# Shaping an antibody Fv against a BsuPI domain protein

The target is the intracellular proteinase inhibitor BsuPI domain-containing protein from Gemmatimonadaceae bacterium 'strain 318'.

Target sequence: MMPRTLVSVLLSALLLAGCADDPLDPLRSIRIEVPSTVTFVEPGPTDVAFVVRNTGRRAVALQHCGESLVVYVDLWGGEEWMQLTEVLCPEALAFTDFAAGAEREGFFRLNFAGPARYRLRIESEDGDITSHAIDLR

Starting Fv, with heavy (HC) and light (LC) chains each numbered sequentially: VH: QVQLQQPGTDLVKPGASVKLSCKASGYTLTNYIAHWVKQRPGQGLEWIGNIYSNGIYINQNEKFKNKATLTVDKSSSTAYMHLSSLTSEDSAVYYCAIYYRVKLYWGQGTTLTVSS VL: DIVMTQSQKFMSTSVGDRVSVTCKASQNISKYLAWYQQKPGQSPKALIYSASKRLSGVPDRFTGSGSGTDFTLTISDVQSEDLTEYFCEQYYNYPKTFGGGTKLEIK

The two are predicted to dock like this:
């Protein structure tokens, strides 16, 4: 009776501890918060706000230009994502820790008339982190 | 480092057409943006337009919509600009500039002369 | 189209001086402004983007400032190789447009 109960409790504790952080995919802790839709009032540039958060317990090395987190904007081309924005870095790019609990606010410009689909993308040593799609109406 | 190759000069007659090229050397680029810029002697720079490496997304200065046609050959990482119905107003240096990753690379320019 | 105006086509200066090149936009362009240097017979070379951020390899004697409609490229401790032409460019909206240029000359 006791050995089976103890095993059940230990298995439950191990499963909870294993789900608290995902060491196999630390990039899941990085969230890029964007609006799901943007409506143009008139043709021309529109600034869209975003927030990048590390919701995990560990730092994640993300691409920076100096102290600035690099965030790309991609445009959906129907079969693949294409990098839309021209981000310039005067310094060498580096993967720098984005601390646990950190936030960075920013905005990007959209300069197209008509329906389109966008996403934000951040590069890390271990792969890309993307936002959900942003529909322009 | 990406290096862009443009022909140095081209001499053409009025009324003709020309296709200017801008080739990235050293390797095949993917996911880049090619820009074209015109510079007449004693005048500033004019942005003609850009084309994305998929050959589909094009932004073009309305001033050049009936003059310039932008294309890309994906397999050779070569951007092209076709200029039609040439006049003396088209005599200029034409630069390509390619944005790739976080850098902008300039070609050395093609000097186009339109003369009888 | 957004008109970019560099009111002085020529400016005289001496090696070691401080000089400021100005650029005015016909509408608010926030900080979406670049500065270019162009030497005779060469392609343009980008110096500054986002109004104030120096590109790689650009000496720190080049500083960009301004936002909205009024922008300035300042060259401190002018060197002989700086005596050439400078253009501003807005990339706020299409078409991208350039200022008419300002040529720095020896006094």

Every structure and outcome here is a computed prediction, with nothing measured in a lab.

## Loops around the interface

HC Tyr52 rests against target Leu84 and hydrogen-bonds to its backbone, and LC Ser56 does the same with target Pro90. How does HC Tyr52→Gly + LC Ser56→Gly compare with the starting design in predicted affinity?

It outperforms the start and becomes the parent, the design on which further swaps are made. The glycines only graze the target, but HC Ile33 shifts onto target Leu84, HC Asn31 meets target Met82, and HC Asn54 bonds to the backbone of target Gly77. Removing bulk may let the heavy chain settle differently, though neither swap can be credited alone.

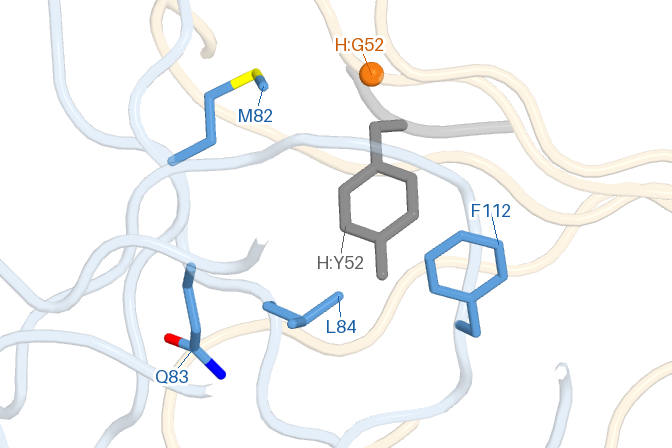
HC Tyr52→Gly near target Met82 and Leu84, with the old side chain gray, the new residue orange and the target's residues blue. In every panel, a dashed line is a polar contact in that particular model; the text counts only contacts that most of the models share.

HC Arg101 forms a salt bridge with target Glu123, and its backbone bonds to target Gln83. LC Tyr92 lies against target Pro45 and Arg109. Is HC Arg101→Ser + LC Tyr92→Thr an upgrade or a downgrade?

A predicted downgrade, so the parent stays. The serine hydrogen-bonds to target Tyr72 and the threonine to target Arg109, but these bonds probably cannot repay the lost salt bridge and aromatic packing.

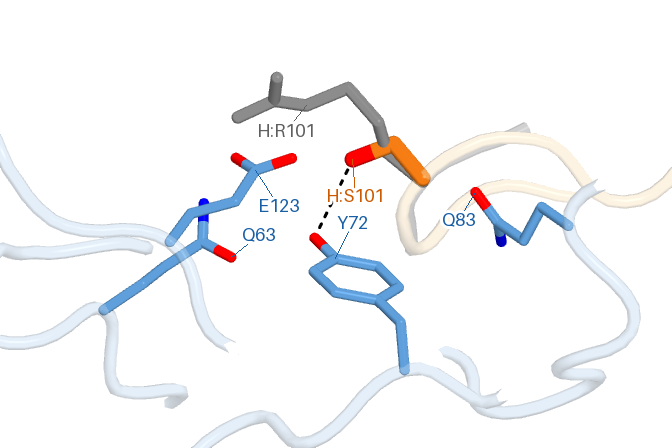
HC Arg101→Ser with target Tyr72, Gln83 and Glu123.

HC Tyr57 leans on target Leu75 and Met82, while LC Tyr92 still covers target Pro45 and Arg109. If we introduce HC Tyr57→His + LC Tyr92→Glu, should we expect the binder to improve?

Yes, improvement is expected, and this mutant becomes the parent. The glutamate forms a salt bridge with target Arg109. The histidine finds no lasting partner, and HC Ile58 takes over at target Leu75. Charge pairing is a plausible source of the gain, although the swaps are not tested separately.

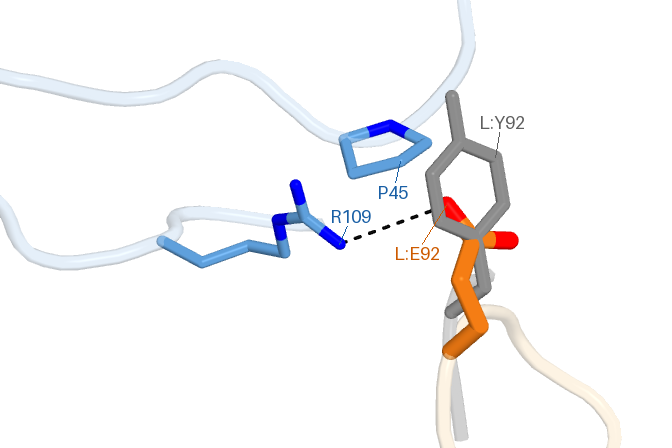
LC Tyr92→Glu with target Pro45 and Arg109.

## CDR-H3 and its surroundings

HC Val102 nestles among target Tyr72, Leu88, Cys89 and Leu93, pairing backbone to backbone with that cysteine. LC Tyr49 touches target Val87 and Leu88 and bonds to the backbone of target Glu86. Does HC Val102→Phe + LC Tyr49→Phe strengthen, weaken or preserve binding?

It weakens binding, by this prediction, and is dropped. HC Phe102 touches target Val87 and Leu93 but loses the backbone pairing. LC Phe49, lacking a hydroxyl, loses its bond too and lies against target Leu88 and Pro90. A ring may be too bulky for the valine's niche, and either missing bond could matter.

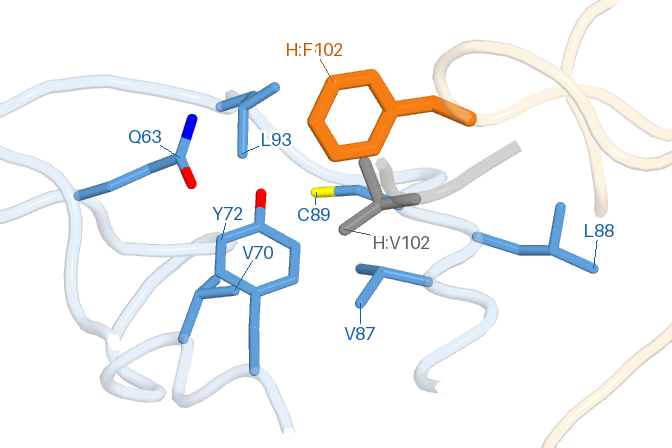
HC Val102→Phe among target Tyr72, Val87, Leu88, Cys89 and Leu93.

Beside that valine and its hydrophobic niche, HC Arg101 lies along target Tyr72 and pairs with target Glu123. What is the predicted effect of HC Arg101→Asn + HC Val102→Trp on binding?

Strongly negative, and the parent stands. The mutant cannot be placed reliably on the target, so there are no new contacts to read. Removing a charge while crowding the niche is a reasonable guess at the cause.

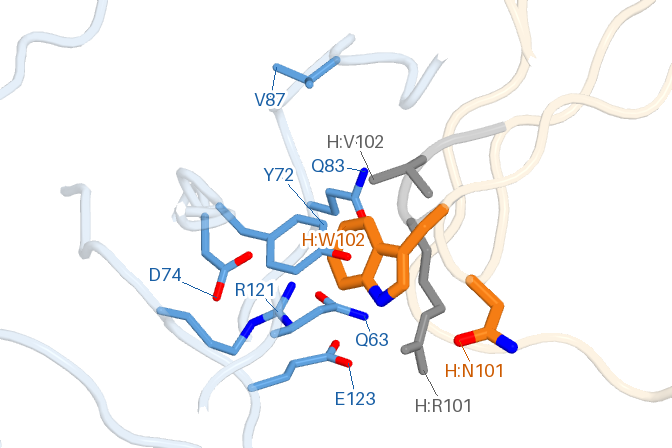
HC Arg101→Asn + HC Val102→Trp laid onto the parent's pose, near target Tyr72, Gln83, Val87 and Glu123.

HC Ile33 makes hydrophobic contact with target Leu84, and HC Arg101 holds target Tyr72 and Glu123. What impact does HC Ile33→Gln + HC Arg101→Gln have on binding strength?

Predicted strength decreases, so neither swap is kept. HC Gln33 bonds to the backbone of target Gln83 and Leu84. HC Gln101 keeps its main-chain bond to target Gln83 but loses the arginine's packing and salt bridge. Length and polarity seem a poor substitute for charge, though losing the isoleucine may also cost something.

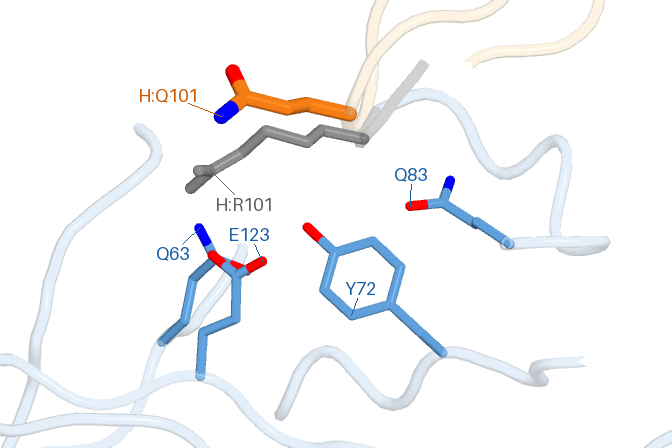
HC Arg101→Gln with target Tyr72, Gln83 and Glu123.

## The flanks at target Met82 and Arg109

HC Gly52 only brushes target Met82, while LC Asn93 touches target Pro45 and hydrogen-bonds to target Asn111. How does HC Gly52→Tyr + LC Asn93→Trp compare with the parent in predicted affinity?

It falls far short and is set aside. The tryptophan still touches target Pro45 but loses the asparagine's bond. The tyrosine regains target Leu84, while HC Asn54 loses its bond to target Gly77 and HC Ile58 leaves target Leu75. The restored ring may push the heavy chain back toward its original seating, but either swap could contribute.

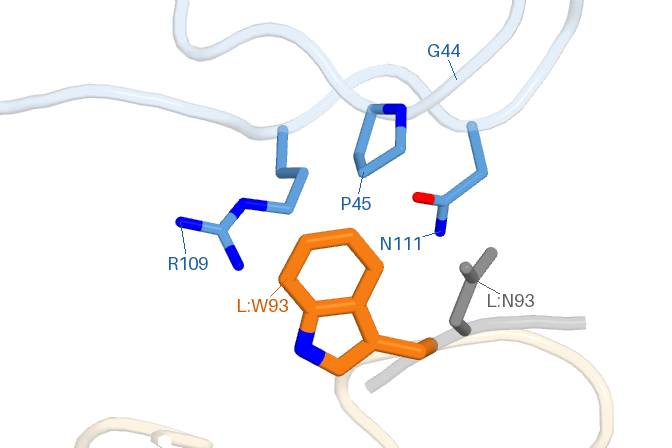
LC Asn93→Trp with target Pro45, Arg109 and Asn111.

HC Tyr32 hardly reaches target Met82, whereas LC Tyr32 rests against target Arg109. Is HC Tyr32→Asn + LC Tyr32→Phe an upgrade or a downgrade?

Neither: the prediction is a sideways move, and the parent is retained. HC Asn32 stays at the margin, and LC Phe32 keeps the contact with target Arg109. This suggests that the heavy-chain ring and the light-chain hydroxyl add little.

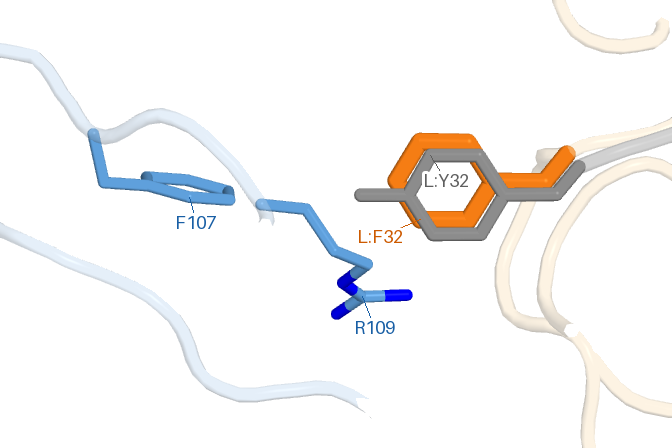
LC Tyr32→Phe with target Phe107 and Arg109.

## Along the target from Gly77 to Pro90

LC Tyr49, a framework residue, lies against target Val87 and Leu88 and bonds to the backbone of target Glu86. If we introduce LC Tyr49→Gln alone, should we expect improvement?

Yes, binding is predicted to improve, and this mutant becomes the parent. Glutamine keeps those contacts and adds a bond to the backbone of target Leu88. Its amide can both donate and accept hydrogen bonds, which probably suits the loop's exposed backbone. The phenylalanine tried earlier offers no such group.

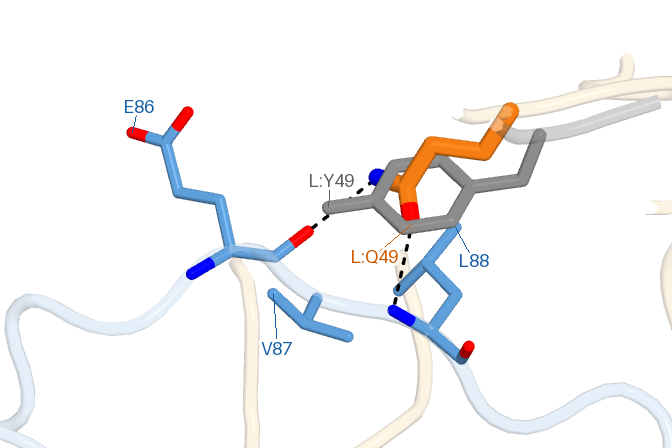
LC Tyr49→Gln with target Glu86, Val87 and Leu88.

HC Gly52, with no side chain, still just skims target Met82. Does HC Gly52→Ala strengthen, weaken or preserve binding?

It weakens binding, by the computed estimate, so glycine stays. The new methyl touches target Met82, and HC His57 replaces HC Ile58 against target Leu75. Tyrosine here comes with the same exchange, suggesting that even a small side chain disturbs how the loop sits.

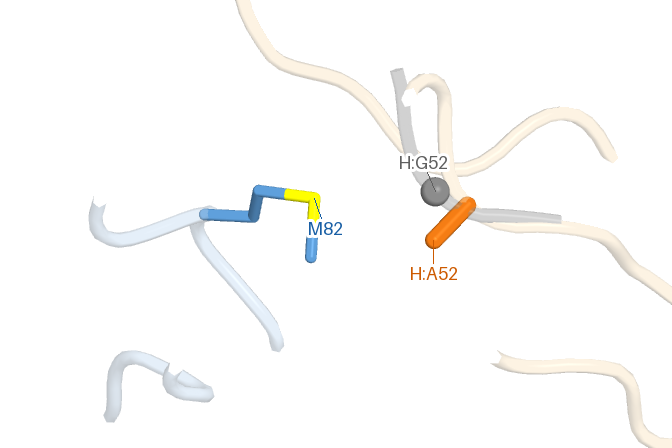
HC Gly52→Ala beside target Met82.

HC Tyr100 makes only glancing contact with target Gln83, while HC Arg101 engages target Tyr72, Gln83 and Glu123. What is the predicted effect of HC Tyr100→Lys + HC Arg101→Lys?

Neutral. The parent is unchanged. HC Lys100 remains peripheral, and HC Lys101 reproduces the arginine's contacts, salt bridge included. Set beside the serine, asparagine and glutamine mutants, this points to a long, positive side chain as the useful feature, although each of those carries another swap.

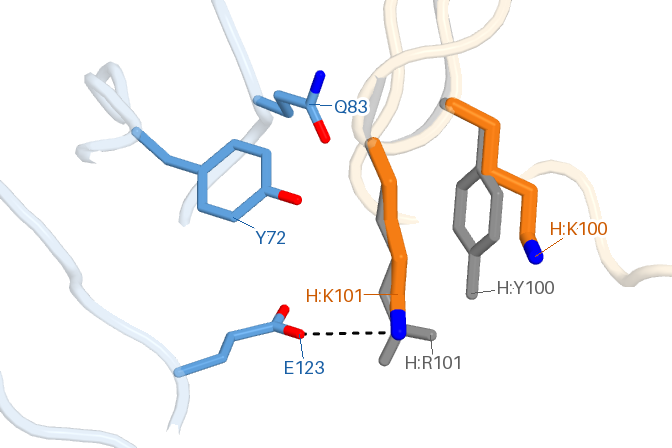
HC Tyr100→Lys + HC Arg101→Lys with target Tyr72, Gln83 and Glu123.

LC Gly56 sits just within reach of target Cys89 and Pro90, and LC Tyr94 leans on target Asn111. What impact does LC Gly56→Asp + LC Tyr94→Phe have on binding strength?

Modelled strength decreases, and the mutant is discarded. The phenylalanine keeps its contact with target Asn111, and the aspartate gains a backbone-to-backbone bond with target Pro90. These contacts do not explain the decline.

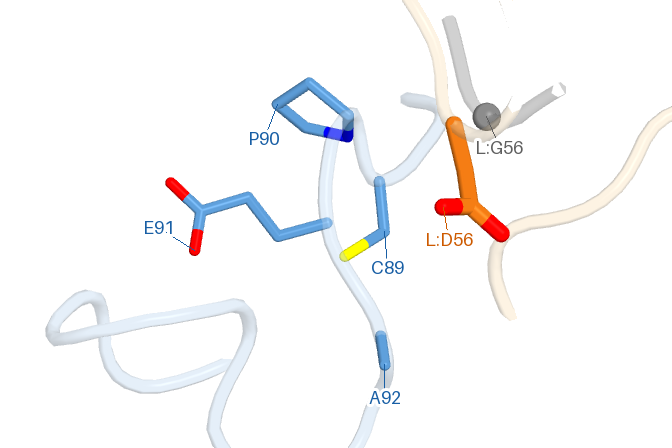
LC Gly56→Asp with target Cys89, Pro90 and Glu91.

HC Ser53 scarcely meets target Met82, while HC Asn54 touches target Gly77 and Met82 and bonds to that glycine's backbone. How does HC Ser53→Glu + HC Asn54→Phe compare with the parent in predicted affinity?

It falls far below the parent and is not kept. No trustworthy binding arrangement emerges, so any explanation is tentative. Phenylalanine cannot make the asparagine's side-chain bond, and glutamate may be repelled by nearby target Glu79 and Glu80.

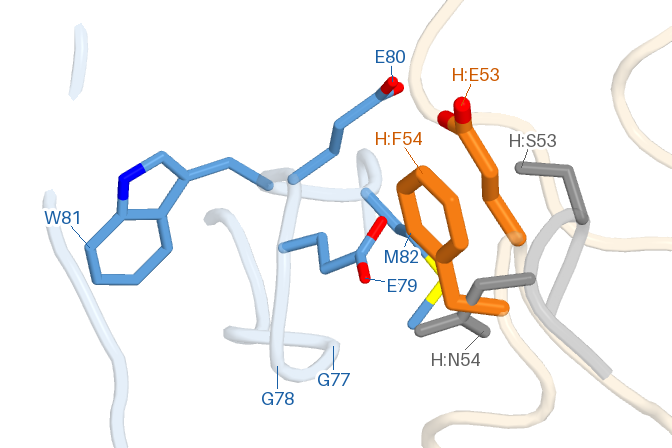
HC Ser53→Glu + HC Asn54→Phe laid onto the parent's pose, near target Gly77, Glu79, Glu80 and Met82.

LC Leu55 sits against target Leu88. Is LC Leu55→Phe an upgrade or a downgrade?

A large predicted downgrade, so leucine remains. The ring touches target Leu88 and Pro90, but elsewhere HC Asn54 loses its bond to target Gly77, HC Ile58 leaves target Leu75, and HC Arg101 slips off target Tyr72. The extra bulk probably shifts the whole Fv, at a cost that new contacts by HC Asn31 and HC Ile33 do not cover.

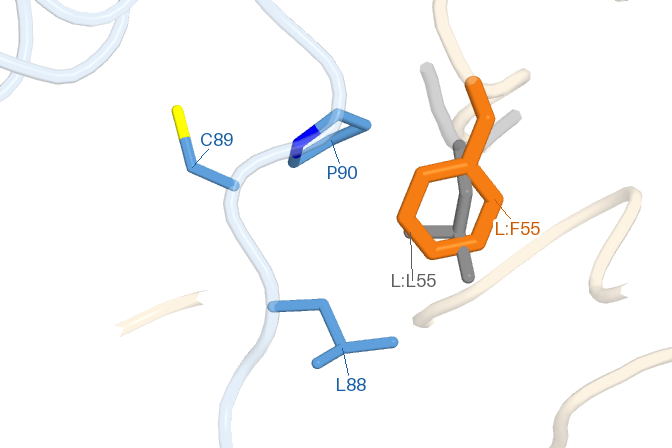
LC Leu55→Phe with target Leu88, Cys89 and Pro90.

## The interface as a whole

The best design carries HC Tyr52→Gly + HC Tyr57→His + LC Tyr49→Gln + LC Ser56→Gly + LC Tyr92→Glu. It is predicted to bind far better than the start, with a confidently modelled interface.

Final sequence: VH: QVQLQQPGTDLVKPGASVKLSCKASGYTLTNYIAHWVKQRPGQGLEWIGNIGSNGIHINQNEKFKNKATLTVDKSSSTAYMHLSSLTSEDSAVYYCAIYYRVKLYWGQGTTLTVSS VL: DIVMTQSQKFMSTSVGDRVSVTCKASQNISKYLAWYQQKPGQSPKALIQSASKRLGGVPDRFTGSGSGTDFTLTISDVQSEDLTEYFCEQYENYPKTFGGGTKLEIK

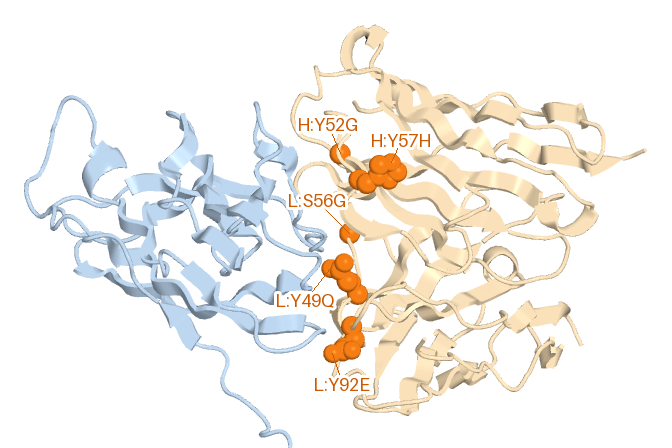
The final complex, with the target pale blue, the binder pale orange and the side chains that differ from the start as orange spheres.

The predictions favor a binder that grips the target's Glu86 to Cys89 loop by both side chains and backbone. HC His35 and LC Lys96 give target Glu86 polar and positive partners. HC Tyr99, HC Val102, HC Leu104 and LC Leu55 surround target Leu88 with hydrophobic surface, while the main chain of HC Val102 and the amide of LC Gln49 bond to the loop's backbone.

Around that core, they favor complementary charges: arginine or lysine at HC 101 for target Glu123, and probably glutamate at LC 92 for target Arg109. Glycine is preferred at HC 52, with polar HC Asn54 reaching target Gly77, and hydrophobic HC Ile33 and HC Ile58 covering target Leu84 and Leu75, respectively.

They disfavor a side chain at HC 52 and an aromatic ring at LC 55. Paired swaps also warn, less directly, against a neutral residue at HC 101 and bulky rings at HC 54, HC 102 or LC 93. An added contact is no guarantee of better predicted binding, especially when it unseats others.